Reading substitutions in a minibinder

The target is a nucleotidyltransferase domain-containing protein from Actinomycetota.

Target sequence: MEMNSKQVRAALREAGVGVAYLFGSRARADARPDSDVDIGLLLDEPLGLMGELRLATRISEALQVADVDVVDLSRAPLGLRGRVVQEGRLLLDDDPNRRVAFEVRTRMQYFDEHPTLQRLARAHIAHVAERGLNG

Starting binder, 82 residues: MESSEERRDRILEKLLEILIKIMKILFRRFLSYFNSYFSSSSYFSDSDRRYLMRVYAEIFQYIFRRIILRILRRAYRILERE

Folding the sequences together gives this model.
Amino acid sequence: MEMNSKQVRAALREAGVGVAYLFGSRARADARPDSDVDIGLLLDEPLGLMGELRLATRISEALQVADVDVVDLSRAPLGLRGRVVQEGRLLLDDDPNRRVAFEVRTRMQYFDEHPTLQRLARAHIAHVAERGLNG
Amino acid sequence: MESSEERRDRILEKLLEILIKIMKILFRRFLSYFNSYFSSSSYFSDSDRRYLMRVYAEIFQYIFRRIILRILRRAYRILERE
Repeated sequence: MEMNSKQVRAALREAGVGVAYLFGSRARADARPDSDVDIGLLLDEPLGLMGELRLATRISEALQVADVDVVDLSRAPLGLRGRVVQEGRLLLDDDPNRRVAFEVRTRMQYFDEHPTLQRLARAHIAHVAERGLNG
Repeated sequence: MESSEERRDRILEKLLEILIKIMKILFRRFLSYFNSYFSSSSYFSDSDRRYLMRVYAEIFQYIFRRIILRILRRAYRILERE
């Protein structure tokens, strides 16, 4: 079953998903047969954990794959959102304006926060090195 | 009369409630560890600590949501067989 199948798109649309990405190992061409299927969602309304369970189950049945994870990208950490924008492949794009807004916002947030994260990583390494040398 | 599907959903919702309570306990422990670790260092300003708290809380919530979903999917498959 292809990731862009009619059954997968139908499950996404029935759950109210306007934009969805495949990400993770299956998007990177280094997938193994038992790799998780990771799907990022842009949603108007949150599904909740039970809604996410039902959607993942529908997609798992359509793909005949045991491990399907769905992720609400509006609640995902910046690092994950950045990887989706950089490496992800579109499964569904019924709302191009929302898709573009998400991608632009994610790139701008990454650009804005990246220097701070680099400085704090160096500070953390220095803190750990001080503790490790003393003990 | 409760259908098989209604009983399964009820069981899964109760499991979710328990997992959320466990997650809240673990989050409180995370906050305690975070405050102890970062308050003992001169390398981090107050603004650094606030920023890192937000970042780690987001990662914590993301990881635990994924763990909860995996547990719920496994429970769903077990209950479906009955």

Every structure and binding effect described here is a computed prediction, not a measurement.

How would binding shift if the binder took on S40L and R73H? In the parent, meaning the best design so far, loop residue Ser40 has no steady target contact. Arg73, in the second helix, meets the target's Leu53, Asp67, Asp69 and Val68 backbone.

Prediction: It would weaken sharply, so the parent stays. Leu40 only grazes the target's His127, and His73 keeps just Leu53. Losing two salt bridges and a hydrogen bond with little in return may explain the drop.

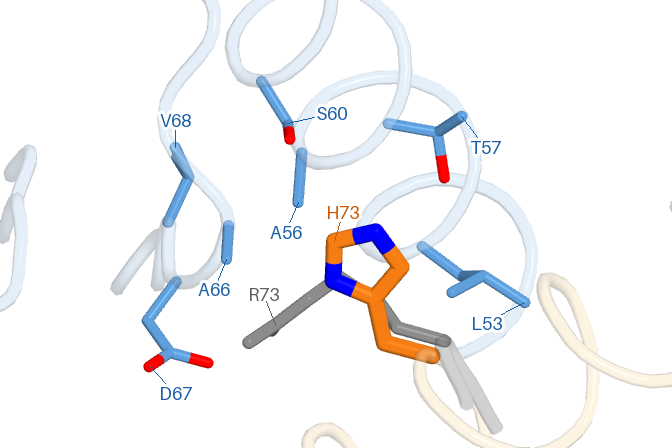
R73H near the target's Leu53, Asp67 and Val68, with the old side chain gray, the new one orange and target residues blue. The close-ups each come from a single predicted structure, whose polar contacts are dashed; some don't hold up in repeat predictions, and the text doesn't count them.

Do Y51F and E80K, both in the second helix, leave binding unchanged? Tyr51 lies against the target's Glu113, Thr116, Leu117 and Leu120, hydrogen-bonding to Glu113. Glu80 sits near the target's like-charged Glu61.

Prediction: No, binding goes up, and this design becomes the parent. Phe51 keeps all four neighbors without the hydrogen bond, while Lys80 forms a salt bridge with Glu61. Turning repulsion into attraction plausibly helps, though neither substitution is tested alone.

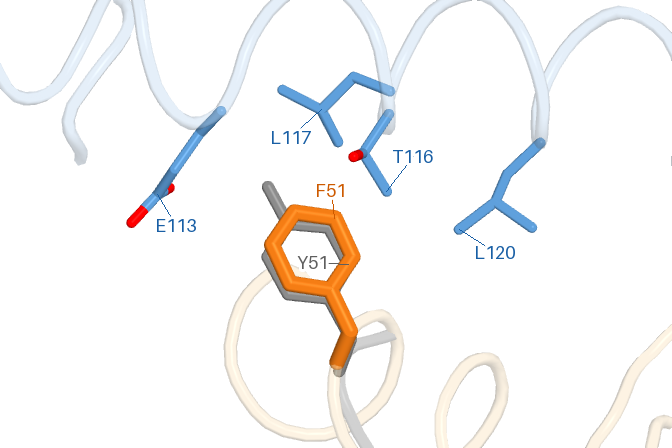
Y51F beside the target's Glu113, Thr116, Leu117 and Leu120.

In what direction, if any, would L12V and F51H move binding? Leu12, in the first helix, touches the target's Met50, and Phe51 covers the patch from Glu113 to Leu120.

Prediction: Steeply downward, and both are dropped. Val12 still reaches Met50, but His51 retains only Leu120. A smaller, more polar ring probably covers this leucine-bearing surface poorly.

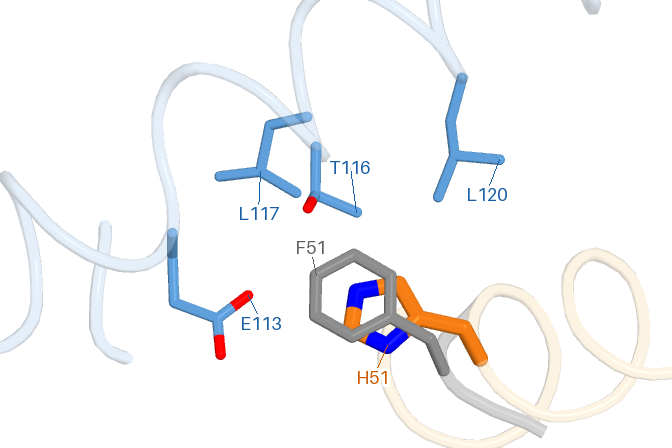
F51H with the target's Glu113, Thr116, Leu117 and Leu120.

Do D9E, I20E, E58K and R73L cost us anything in binding? Asp9 and Ile20, in the first helix, lack steady target contacts. Glu58, in the second, brushes the target's Pro77 and Leu78, while Arg73 meets Leu53, Val68 and Asp69.

Prediction: No, the design gains binding, and all four carry forward. Glu9 reaches the target's Met50 and pairs with Arg54, Glu20 skims Leu49, and Lys58 rests on Pro77, though near the positive Arg81. Leu73 trades polar bonds for contact with Thr57 alongside Leu53. Longer reach at 9 and nonpolar packing at 73 may both contribute.

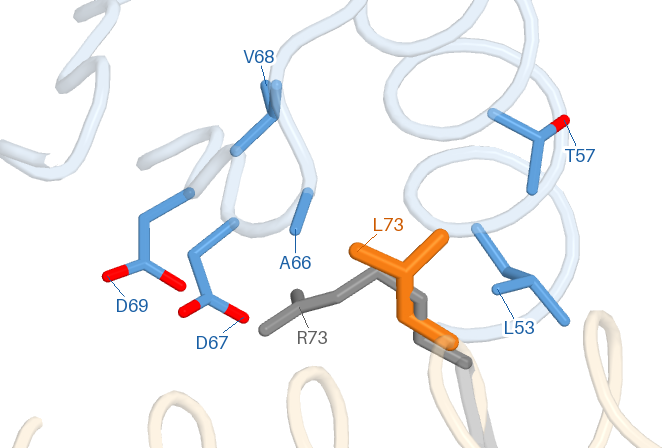
R73L among the target's Leu53, Thr57, Val68 and Asp69.

How would the loop substitutions S41G and Y43M change the interaction? Ser41 hydrogen-bonds to the target's His127. Tyr43 touches Ala126, His127 and Glu130, hydrogen-bonding to the last.

Prediction: They likely wouldn't change it, and the parent stands. Gly41 loses steady contact, while Met43 lies against the target's Ala123 and His127. The two hydrogen bonds seem dispensable, perhaps because water can replace them.

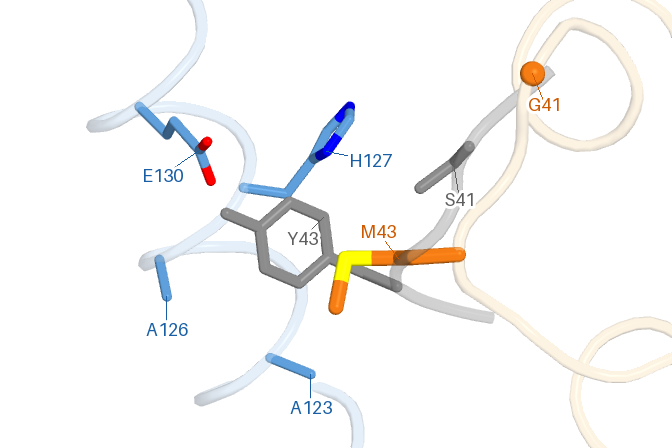
Y43M and S41G near the target's Ala123, Ala126, His127 and Glu130.

Is the E13Y, F51E variant predicted to strengthen or weaken binding? Glu13, in the first helix, touches the target's Met50, and Phe51 occupies its patch around Leu117.

Prediction: It weakens binding greatly and is discarded. Tyr13 keeps Met50, but Glu51 holds only Leu120 and sits close to the negative Glu113. Lost aromatic packing and added repulsion are the likely causes.

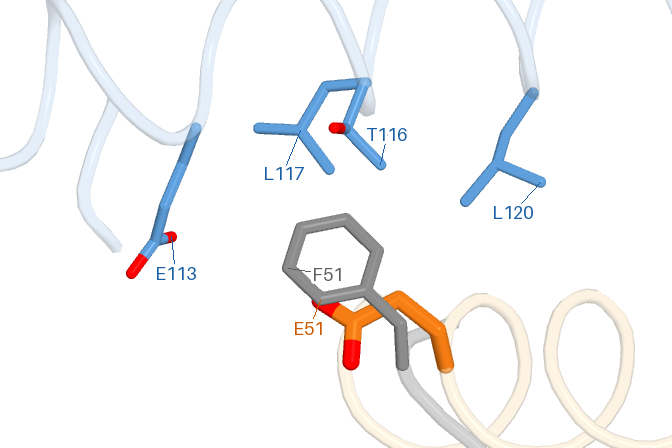
F51E facing the target's Glu113, Thr116, Leu117 and Leu120.

How would binding shift with L12K and I68S? Leu12 now rests on the target's Leu53, and Ile68, in the second helix, on Leu49.

Prediction: It would fall a long way, so neither is kept. Ser68 still touches Leu49, but Lys12 has no steady contact, and the binder's Glu9 and Glu13 lose the target's Met50. Polar replacements probably loosen the fit against this greasy surface.

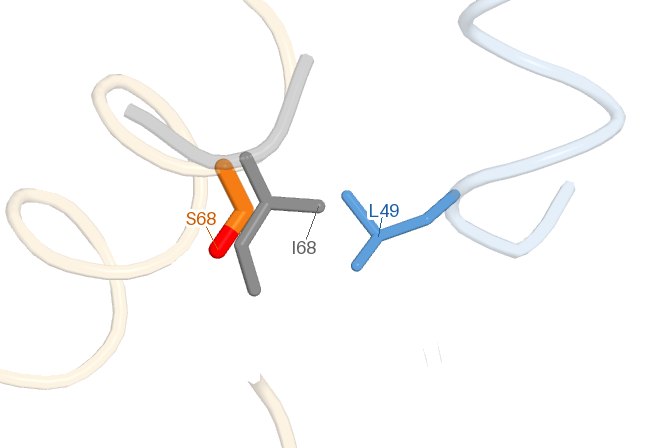
I68S next to the target's Leu49.

Do L72I and Y76F, in the second helix, leave binding unchanged? Leu72 contacts the target's Leu53, while Tyr76 lies on Thr57 and hydrogen-bonds to Glu61.

Prediction: No, binding goes far down, and the parent remains. The binder cannot be placed reliably, so contacts offer no explanation. Phenylalanine lacks the hydrogen-bonding hydroxyl and isoleucine branches closer to the backbone; either might matter.

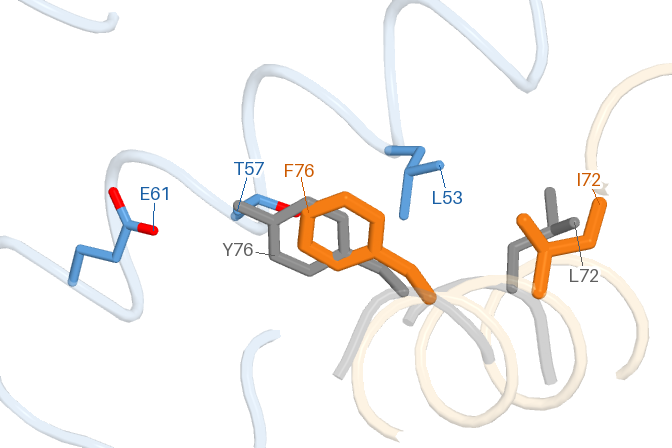
Y76F and L72I by the target's Leu53, Thr57 and Glu61.

In what direction would Y37L, R66E, L69A and Y76W move binding? Tyr37, in the first helix, meets the target's His124 and His127. In the second, Arg66 grazes the target's Asp69, Leu69 touches Glu52 and Leu53, and Tyr76 engages Thr57 and Glu61.

Prediction: Far downward, with nothing carried forward. No trustworthy bound arrangement emerges. Possibly Glu66 is repelled by the target's acidic residues and Ala69 leaves a gap, but the four effects cannot be separated.

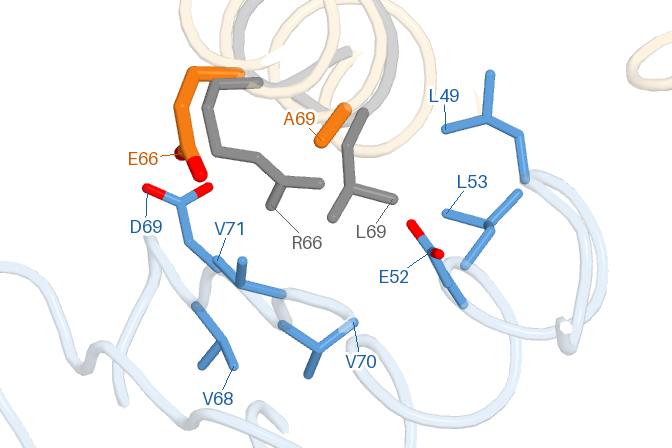
L69A and R66E laid onto the parent's pose, near the target's Glu52, Leu53 and Asp69.

Do L52Y and L73R cost us anything in binding? Leu52, in the second helix, touches the target's Leu120, and Leu73 sits against Leu53 and Thr57.

Prediction: Yes, some binding is lost, and we keep the parent. Tyr52 adds a hydrogen bond to Leu120's backbone. Arg73 regains the target's Val68 and Asp69 but gives up Thr57, and the binder's Tyr76 loses its bond to Glu61. The new polar bonds apparently do not repay the disturbed fit.

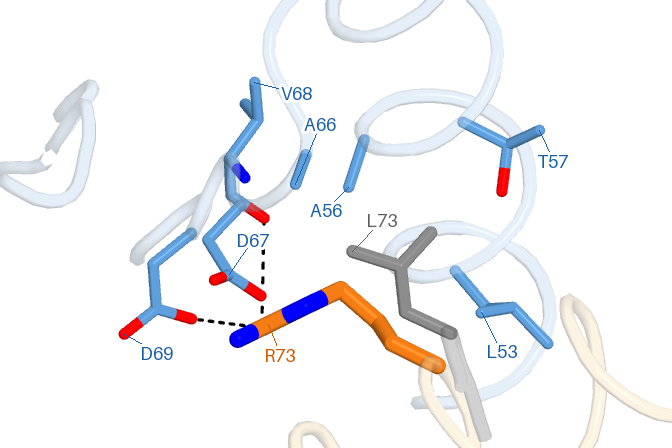
L73R with the target's Leu53, Thr57, Val68 and Asp69.

How would I59E and R77F, in the second helix, change the interaction? Ile59 touches the target's Pro77. The binder's Arg77 hydrogen-bonds to the target's Ser60 and Ala66 backbone.

Prediction: It would stay about the same, as does our choice of parent. Glu59 still touches Pro77, and Phe77 lies against Ser60 and Glu61. Ring packing may offset the lost hydrogen bonds.

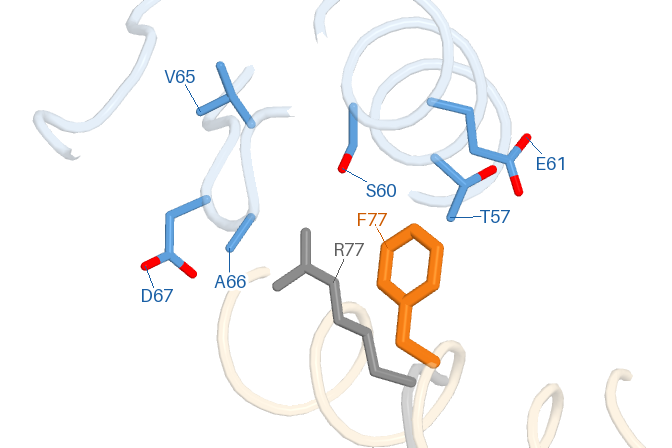
R77F near the target's Ser60, Glu61 and Ala66.

Is the E9Y, R77H variant predicted to strengthen or weaken binding? Glu9 touches the target's Met50 and pairs with Arg54, while Arg77 bonds to Ser60 and Ala66.

Prediction: It strengthens binding and becomes the parent. His77 preserves both hydrogen bonds. Tyr9 spreads across the target's Met50, Leu53 and Arg54 and hydrogen-bonds to Thr57. That broader footprint is a plausible, though not isolated, source of the gain.

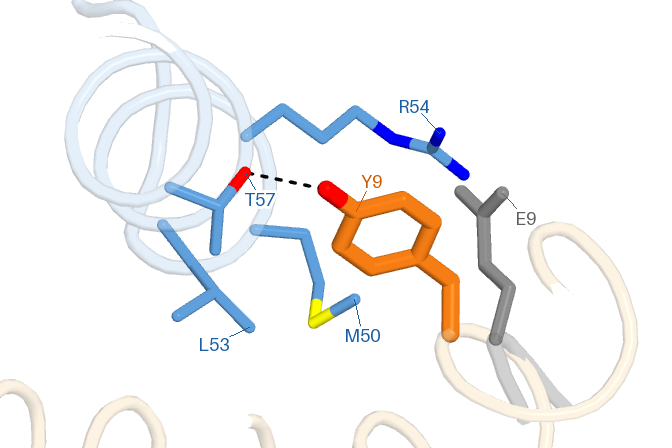
E9Y against the target's Met50, Leu53, Arg54 and Thr57.

How would binding shift with Y9L, E13M, R66V and Y76I? Tyr9 spans the target's Met50 to Thr57, and Glu13 touches Met50. Arg66 now engages the target's Glu52, Asp69, Val70 and Val71, while Tyr76 meets Thr57 and Glu61.

Prediction: It would weaken severely, so the design is set aside. Its position on the target is too uncertain to read. The replacement side chains can make none of the old hydrogen bonds or salt bridges, which may be the reason.

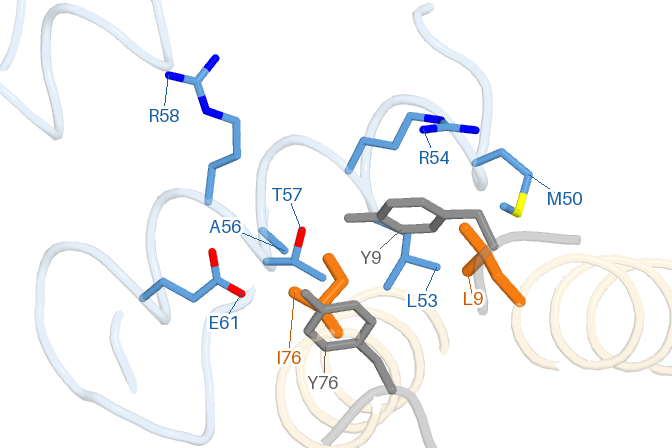
Y9L and Y76I laid onto the parent's pose, beside the target's Met50, Arg54, Thr57 and Glu61.

Do Y9N, E13N, F44Y and L73F leave binding unchanged? Tyr9 and Glu13 share the target's Met50. Loop residue Phe44 touches the target's Leu120, Ala123, His124 and His127, and Leu73 meets Leu53, Thr57, Asp67 and Val68.

Prediction: No, binding goes down, and the parent holds. Asn9 loses steady contact, while Asn13 keeps Met50. Tyr44 hydrogen-bonds to His124 but leaves Ala123 and His127. Phe73 reaches more neighbors, yet this apparently cannot make up for losses at 9 and 44.

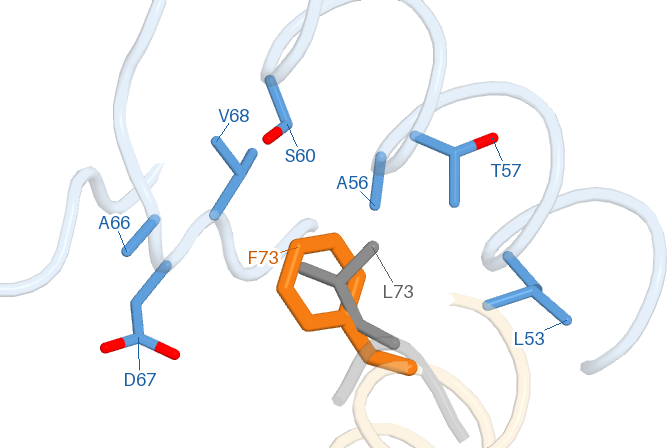
L73F among the target's Leu53, Ala56, Thr57, Ser60, Ala66 and Asp67.

In what direction would L12F and H77P move binding? Leu12 contacts the target's Leu53, and His77 hydrogen-bonds to Ser60 and Ala66.

Prediction: Strongly downward, and both are rejected. The modelled complex is unreliable, but proline may disrupt the binder's second helix, and phenylalanine may crowd position 12.

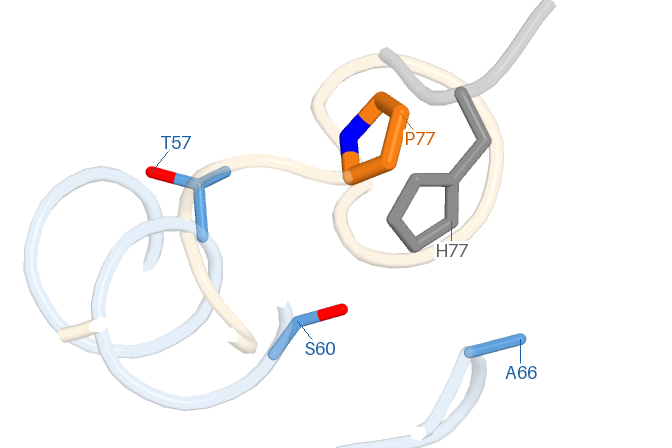
H77P laid onto the parent's pose, near the target's Thr57, Ser60 and Ala66.

Do Y37F, Y43Q, K58Q and I59T cost us anything in binding? Tyr37 touches the target's His124 and His127, and Tyr43 spans Ala123 to Glu130. Lys58 and Ile59 both meet the target's Pro77, with Lys58 near Arg81.

Prediction: No cost; binding holds about level, and the parent is retained. Phe37 adds the target's Val128, and Gln58 sheds the repulsion and bonds to Ala76's backbone, while Gln43 and Thr59 make only glancing contact. Gains and losses may cancel.

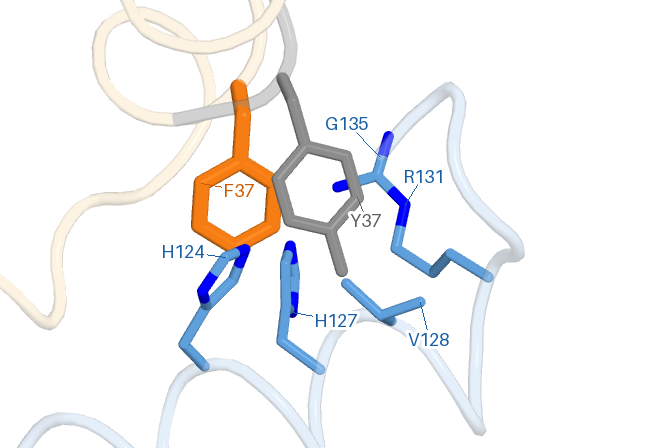
Y37F beside the target's His124, His127 and Val128.

The best design overall is the one produced by E9Y and R77H. It also carries I20E, Y51F, E58K, R73L and E80K, and is predicted to bind far better than the start, with a confidently modelled interface.

Final sequence: MESSEERRYRILEKLLEILEKIMKILFRRFLSYFNSYFSSSSYFSDSDRRFLMRVYAKIFQYIFRRIILRILLRAYHILKRE

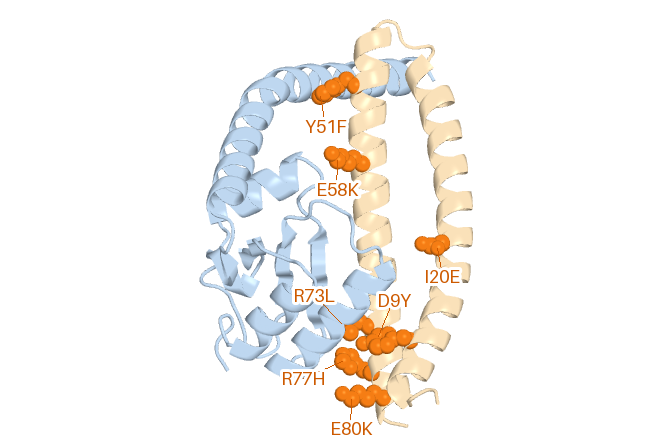
The final complex, with the target pale blue, the binder pale orange and side chains that differ from the start as orange spheres.

What does this target want? Because substitutions always come in groups, each preference is an inference. The predictions favor covering the target's helix from Leu49 to Thr57 with the binder's Tyr9, Ile68 and leucines at 12, 69, 72 and 73. On the target's stretch from Glu113 to His127, they favor aromatic rings at binder positions 37, 44 and 51.

They also favor polar partners around that packing: the binder's Arg66 for the target's Glu52 and Asp69, and Tyr76 and Lys80 for Glu61. Binder positions 41, 43, 58 and 59 look tolerant, and 77 accepts histidine, arginine or phenylalanine.

The predictions argue against histidine or glutamate at binder position 51, proline at 77, and replacing Leu12 or Tyr76. They also discourage giving up nonpolar contact merely to add a hydrogen bond or salt bridge.